Exploring a minibinder interface on an ABM domain-containing protein

The target, an ABM domain-containing protein from Sordariales: MPLNFIAMLYPKPDRVARVEEIARQVCESVHEKEPGVLKYQWFRAGGTDKPLIVVWETYLDQAAVDAHTSSPVMAWLVENDKKEENMAAPITVMPLEQFAGWENRS

The starting minibinder, 74 residues long: RLEEIIEELEEAAEEIEDEADREFIEQQASILRAALRMGQSYAIRIDVESLIYVAEKFGLDELREELEEYRRSR

Predicted starting complex, target first:
Amino acid sequence: MPLNFIAMLYPKPDRVARVEEIARQVCESVHEKEPGVLKYQWFRAGGTDKPLIVVWETYLDQAAVDAHTSSPVMAWLVENDKKEENMAAPITVMPLEQFAGWENRS
Amino acid sequence: RLEEIIEELEEAAEEIEDEADREFIEQQASILRAALRMGQSYAIRIDVESLIYVAEKFGLDELREELEEYRRSR
Repeated sequence: MPLNFIAMLYPKPDRVARVEEIARQVCESVHEKEPGVLKYQWFRAGGTDKPLIVVWETYLDQAAVDAHTSSPVMAWLVENDKKEENMAAPITVMPLEQFAGWENRS
Repeated sequence: RLEEIIEELEEAAEEIEDEADREFIEQQASILRAALRMGQSYAIRIDVESLIYVAEKFGLDELREELEEYRRSR
């Protein structure tokens, strides 16, 4: 029932700190305003020459996904990306289908 | 329809000489294939936009137009 995604962001090397600053603000907004977003974790995954940020997103259901994609903070992010041009390549979003694993040891 | 466009993109990627660029294009195509298989419109919409950018960057004008037409029809 929960919906999982991986987003991949490709910041320009000289823009990584700015993207991380934006990421913290986005995370705060999502946590405060979008209770249907169950997991929203941003990771550094690349090297300094080719930075990569990976975001693990888990949504309660499709309604939560729709609310997130249409939210004011996402609209702001789209416009800000056009203005600041922080990315070296466009983002990608990969839906995930869980087939194994556990969340808590107990 | 989109599956046919993806196949054409994969074929066009084989003609890209730079290995890193070719692998990037092929990976983006693979990601979109997965989004289609899972029926996730959110991922499909984002990944189609990414492929339009890729097609434009590498001068794949026919593929770019096909992707843009898909976006408009959807």

The site centers on a target strand running from Thr92 to Pro95, its flanking loops, and nearby Phe5. The binder's second helix lays Ile31, Ala35 and Met38 along this stretch, while its Arg37 forms a salt bridge with target Glu97. Binder Gln40, in the following loop, and Tyr42, in the third helix, reach a target helix bearing Gln62, Val65 and Thr69. Farther along, binder Asp47 and Ser50 hydrogen-bond to the target backbone.

All structures and outcomes here are computed, and none has been confirmed by experiment. Each mutant is built on and compared with the reference, the best design so far, initially the starting sequence.

M38L/A43L underperforms in silico. In the reference, binder Met38 lies across target Pro95, Leu96 and Glu97, and binder Ala43 sits against target Val93 and Pro95. Leucine may lack methionine's reach or crowd alanine's space, but the mutant cannot be placed reliably on the target, so its contacts are unknown.

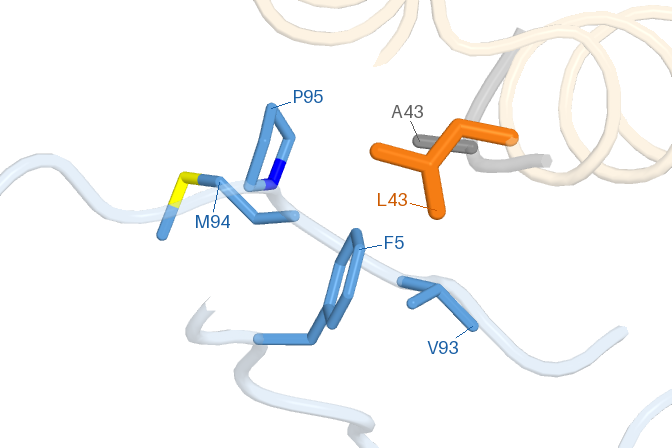
A43L beside target Val93 and Pro95, with the old side chain gray, the new one orange and target residues blue. Only one of the repeated predictions is pictured each time, with dashes for its possible hydrogen bonds; the text goes by what most predictions agree on, which may be fewer bonds.

Q40R/I46F is a far poorer predicted binder. Binder Gln40 normally rests on target Phe5 and Pro95 and hydrogen-bonds to Gln62, while binder Ile46 meets target Ile91 and Val93. No dependable arrangement emerges with the larger replacements, and either could be responsible.

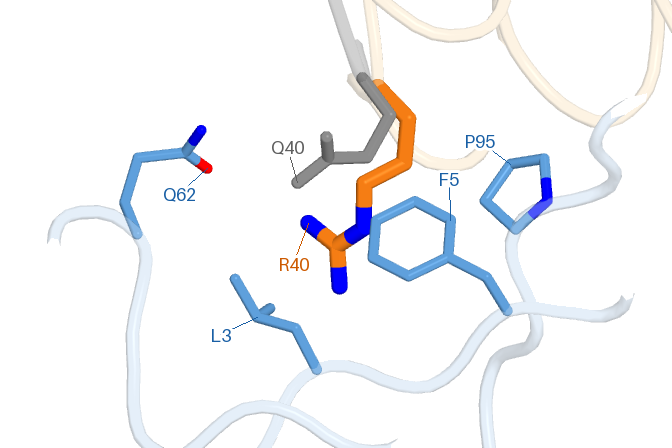
Q40R overlaid on the reference pose, near target Phe5, Gln62 and Pro95.

A35F/Q40K is expected to reduce affinity. Both original binder residues touch target Pro95. A phenyl ring may not fit where a methyl group sat, and lysine replaces a neutral amide with a charge, though the uncertain placement leaves both ideas untested.

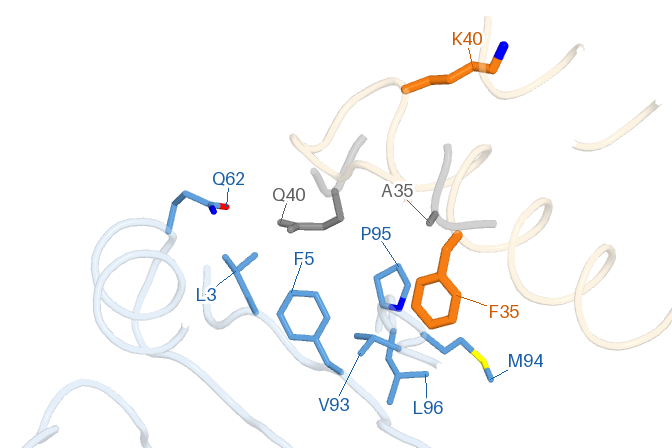
A35F/Q40K overlaid on the reference pose, around target Phe5, Gln62 and Pro95.

Q40G alone underperforms severely in silico, with no well-defined complex. Glycine removes the side chain that links target Phe5, Pro95 and Gln62, and it also makes a loop more flexible. Here the loss can be assigned to binder position 40, whichever of those effects dominates.

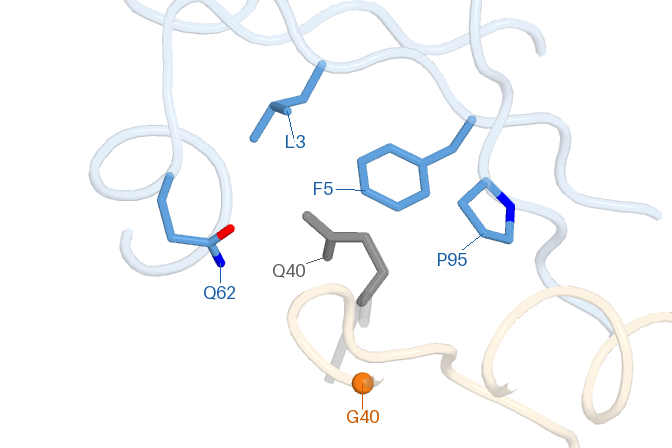
Q40G overlaid on the reference pose, with target Phe5, Gln62 and Pro95.

Q40G/K57R is also a much poorer predicted binder, and its position is unresolved. Binder Lys57 has no persistent contact with the target, and exchanging one positive side chain for another there does not rescue the glycine.

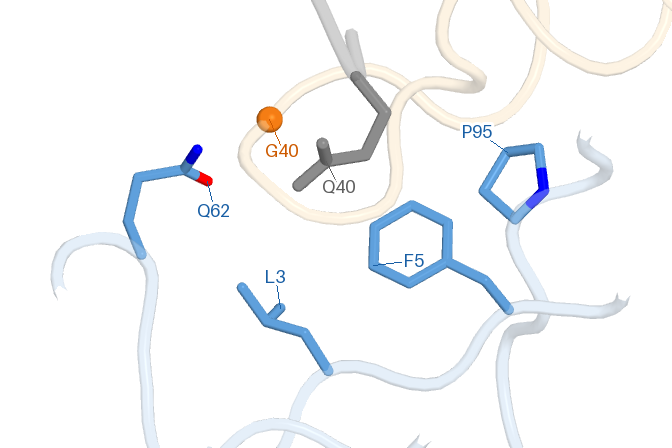
Q40G superimposed on the reference pose, beside target Leu3, Phe5, Gln62 and Pro95.

With Q28Y/I46M, predicted affinity drops sharply. Binder Gln28 only grazes target Thr92, whereas binder Ile46 makes hydrophobic contact with target Ile91 and Val93. Tyrosine's bulk or the loss of isoleucine's branched shape could matter, but there is no trustworthy complex to inspect.

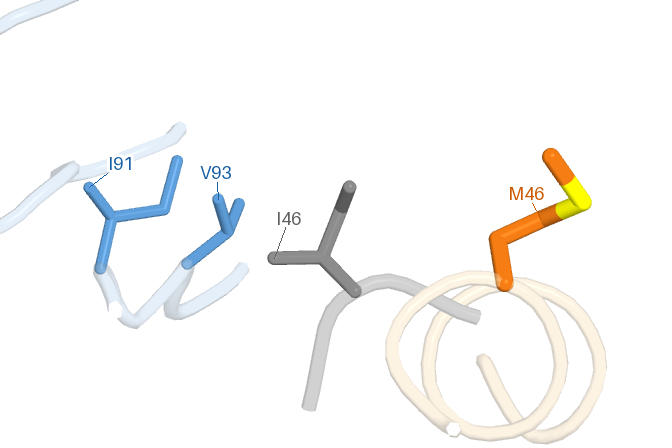
I46M overlaid on the reference pose, next to target Ile91 and Val93.

R45K/S50M outperforms the reference by a wide margin in silico. Binder Arg45 brushed target Thr69, and the lysine makes no lasting contact. Binder Ser50 touched target Pro90 and hydrogen-bonded to the backbone of Ile91. Methionine gives up that bond but keeps Pro90 and reaches target Tyr10, while binder Gln28 gains a hydrogen bond to target Thr92. A longer nonpolar side chain plausibly suits the proline and tyrosine rings, although neither mutation is tested alone. Both carry forward in the new reference.

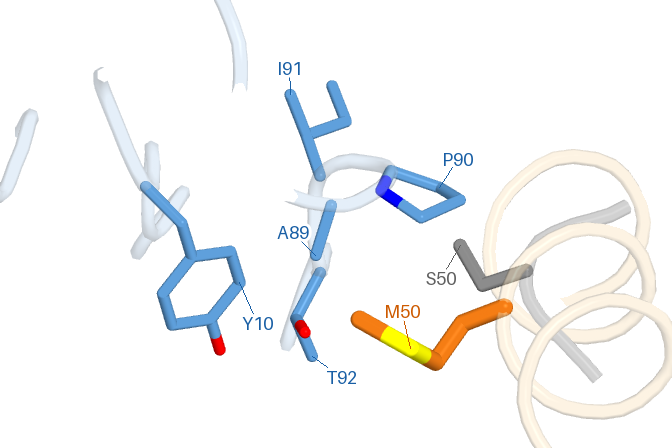
S50M among target Tyr10, Pro90 and Ile91.

Q40R/Y53P is expected to reduce affinity greatly. In the reference, binder Gln40 still covers target Phe5 and Pro95, and binder Tyr53 lies against target Ala89 and Pro90 while hydrogen-bonding to the backbone of Ala88. The mutant has no reliable placement. Proline removes the aromatic ring and may distort the third helix, on top of any cost from arginine.

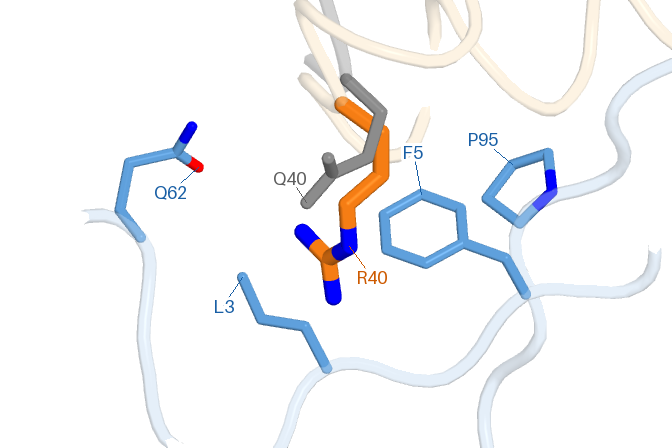
Q40R near target Phe5, Gln62 and Pro95.

Q28V/A43I gives a far poorer predicted binder, again without a settled complex. Binder Gln28 now hydrogen-bonds to target Tyr10 and Thr92, which a valine side chain cannot do. Isoleucine may also be too large for the space binder Ala43 occupies against target Val93 and Pro95.

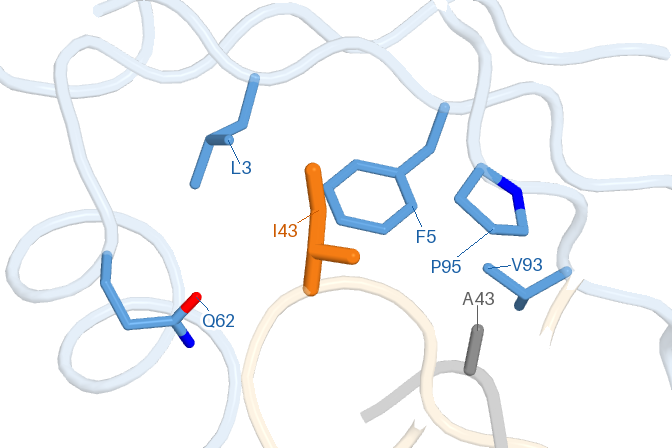
A43I overlaid on the reference pose, with target Phe5, Val93 and Pro95.

Y42R underperforms heavily in silico. Binder Tyr42 nestles among target Phe5, Val65, Thr69 and Val93, a largely nonpolar patch. The new contacts cannot be read with confidence, but burying arginine's charge there would probably be costly.

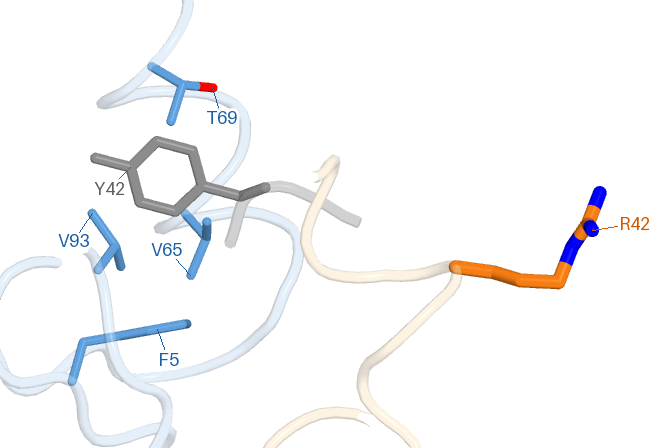
Y42R overlaid on the reference pose, among target Phe5, Val65, Thr69 and Val93.

I31M is a poorer predicted binder. The methionine keeps isoleucine's contacts with target Thr92 and Met94 and adds target Met8 and Val93, while binder Ile46 and Met50 also reach Thr92. These gains do not explain the decline, and they show that touching more residues need not mean fitting better.

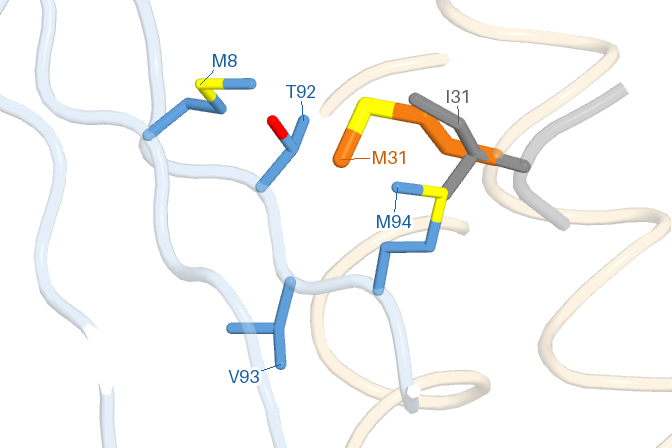
I31M beside target Met8, Thr92, Val93 and Met94.

I5L/Y42F leaves predicted affinity about level, and the reference is kept. Binder position 5 makes no stable contact in either form. Phenylalanine at binder position 42 retains target Thr69 and Val93 but loses Phe5 and Val65. Set beside Y42R, this suggests that the aromatic ring matters more than its hydroxyl.

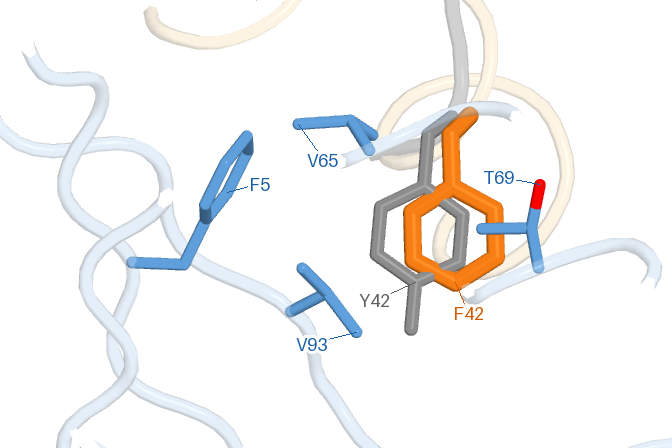
Y42F with target Phe5, Val65, Thr69 and Val93.

For Q40G/I46F, the expected loss of affinity is large, and no clear binding mode appears. The mutations strip away the side chain facing target Phe5 and Pro95 and enlarge the one facing target Ile91 and Val93. Since Q40G was very damaging alone, this says little about the phenylalanine.

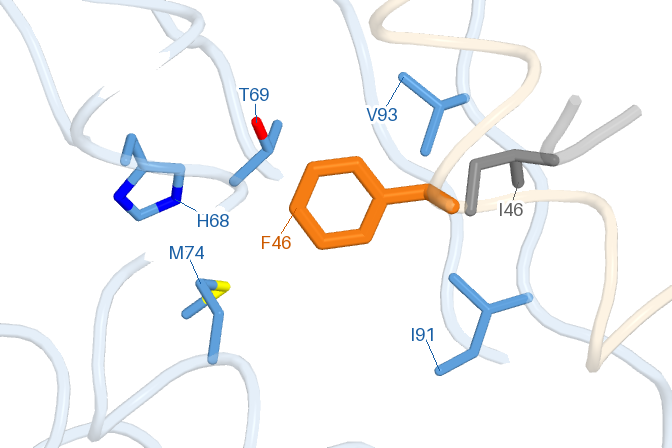
I46F near target His68, Met74, Ile91 and Val93.

I31V/D47I falls far below the reference in silico. The shorter binder Val31 keeps target Met94 but loses Thr92. Binder Asp47 hydrogen-bonded to the backbone of target Val93, which isoleucine merely skims. Binder Ile46 gains target Thr92, but binder Ala43 and Met50 lose target Val93 and Tyr10, respectively. Leaving a backbone group without its polar partner is a plausible cost, though the valine may contribute.

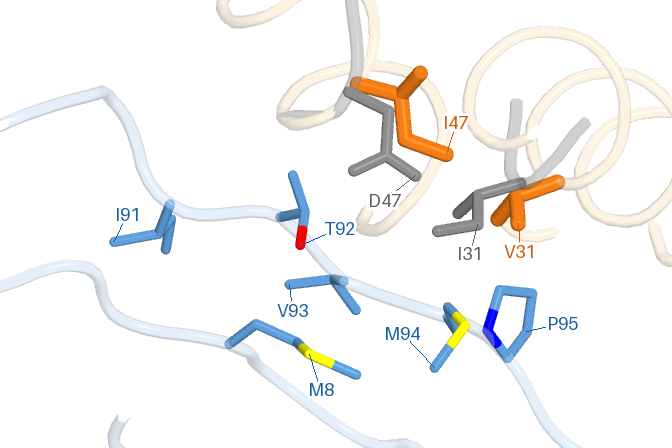
I31V/D47I along target Thr92, Val93 and Met94.

D47Q is expected to enhance affinity. Glutamine preserves the hydrogen bond to the backbone of target Val93 and adds packing against Thr92. Its longer, neutral side chain may satisfy the strand without the cost of partly burying a charge. Binder Met50 loses target Tyr10, so that particular contact seems dispensable. D47Q joins R45K/S50M in the reference.

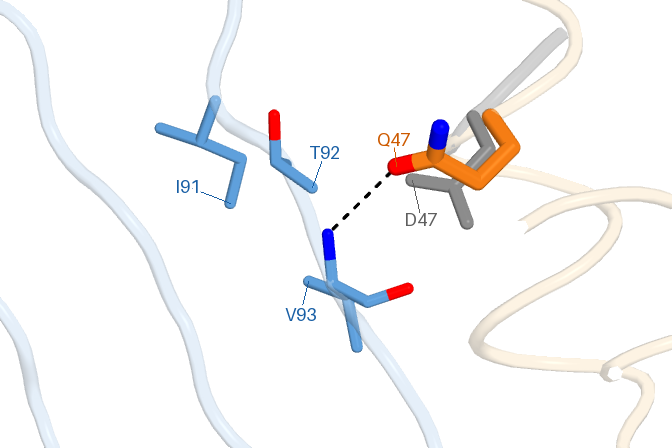
D47Q beside target Ile91, Thr92 and Val93.

Q40G/M50S is a much poorer predicted binder, with no convincing placement. It removes binder Gln40's contacts with target Phe5, Pro95 and Gln62 and shortens the side chain resting on target Pro90. The glycine could account for the loss by itself, so the value of methionine remains unisolated.

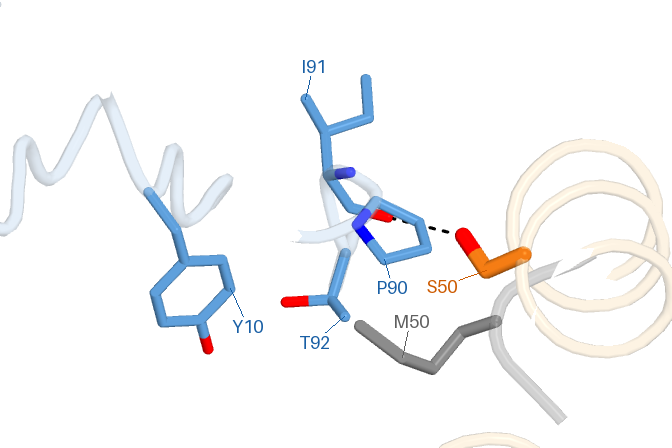
M50S near target Tyr10, Pro90 and Ile91.

M38Q/A43I strongly underperforms in silico. Binder Gln38 keeps target Pro95 but loses methionine's contacts with Leu96 and Glu97. Binder Ile43 touches target Phe5 and Val93 as well as Pro95. Elsewhere, binder Gln28 and Ala35 lose their packing on target Thr92 and Pro95, and the salt bridge from binder Arg37 to target Glu97 disappears. The second helix seems to loosen, perhaps wedged away by isoleucine or less well anchored by glutamine.

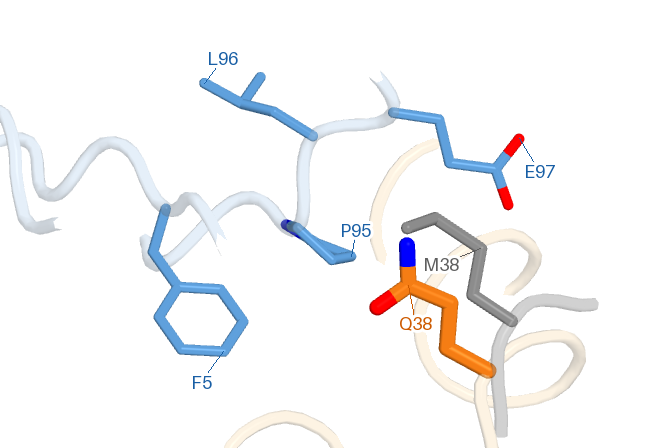
M38Q beside target Pro95, Leu96 and Glu97.

The best design overall is R45K/D47Q/S50M, a far better predicted binder than the start, with a confidently modelled interface: RLEEIIEELEEAAEEIEDEADREFIEQQASILRAALRMGQSYAIKIQVEMLIYVAEKFGLDELREELEEYRRSR

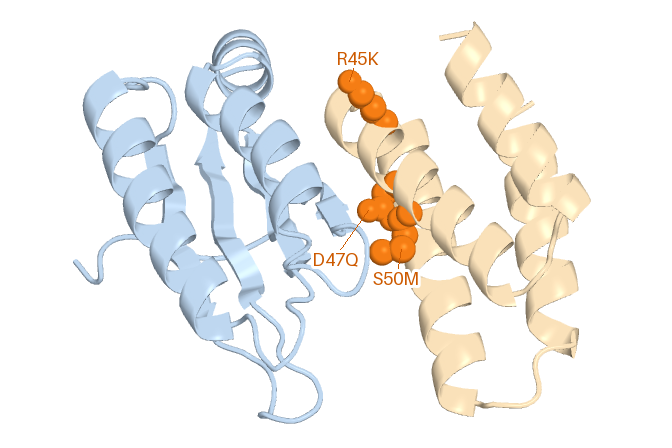
The final complex, with the target pale blue, the binder pale orange and the side chains changed by R45K/D47Q/S50M as orange spheres.

The predictions favor a binder that covers the target from Pro90 to Leu96 with mostly nonpolar side chains while offering polar partners at specific points. Glutamine is preferred at binder position 40, between target Phe5, Pro95 and Gln62, and at position 47, facing the Val93 backbone. Binder position 42 suits an aromatic ring, either tyrosine or phenylalanine. Binder Met50, introduced together with Lys45, joins Tyr53 over target Pro90. The favored design also keeps its own Ile31, Met38 and Ile46 for packing, Phe24 against target Tyr10, and Gln28 and Arg37 as partners for target Thr92 and Glu97.

The clearest things to avoid in the binder are glycine at 40, arginine at 42 and, less severely, methionine at 31. With less certainty, the paired mutations argue against positive charge at 40, bulk in place of Ala35 or Ala43, a nonpolar residue at 47 and proline within the third helix.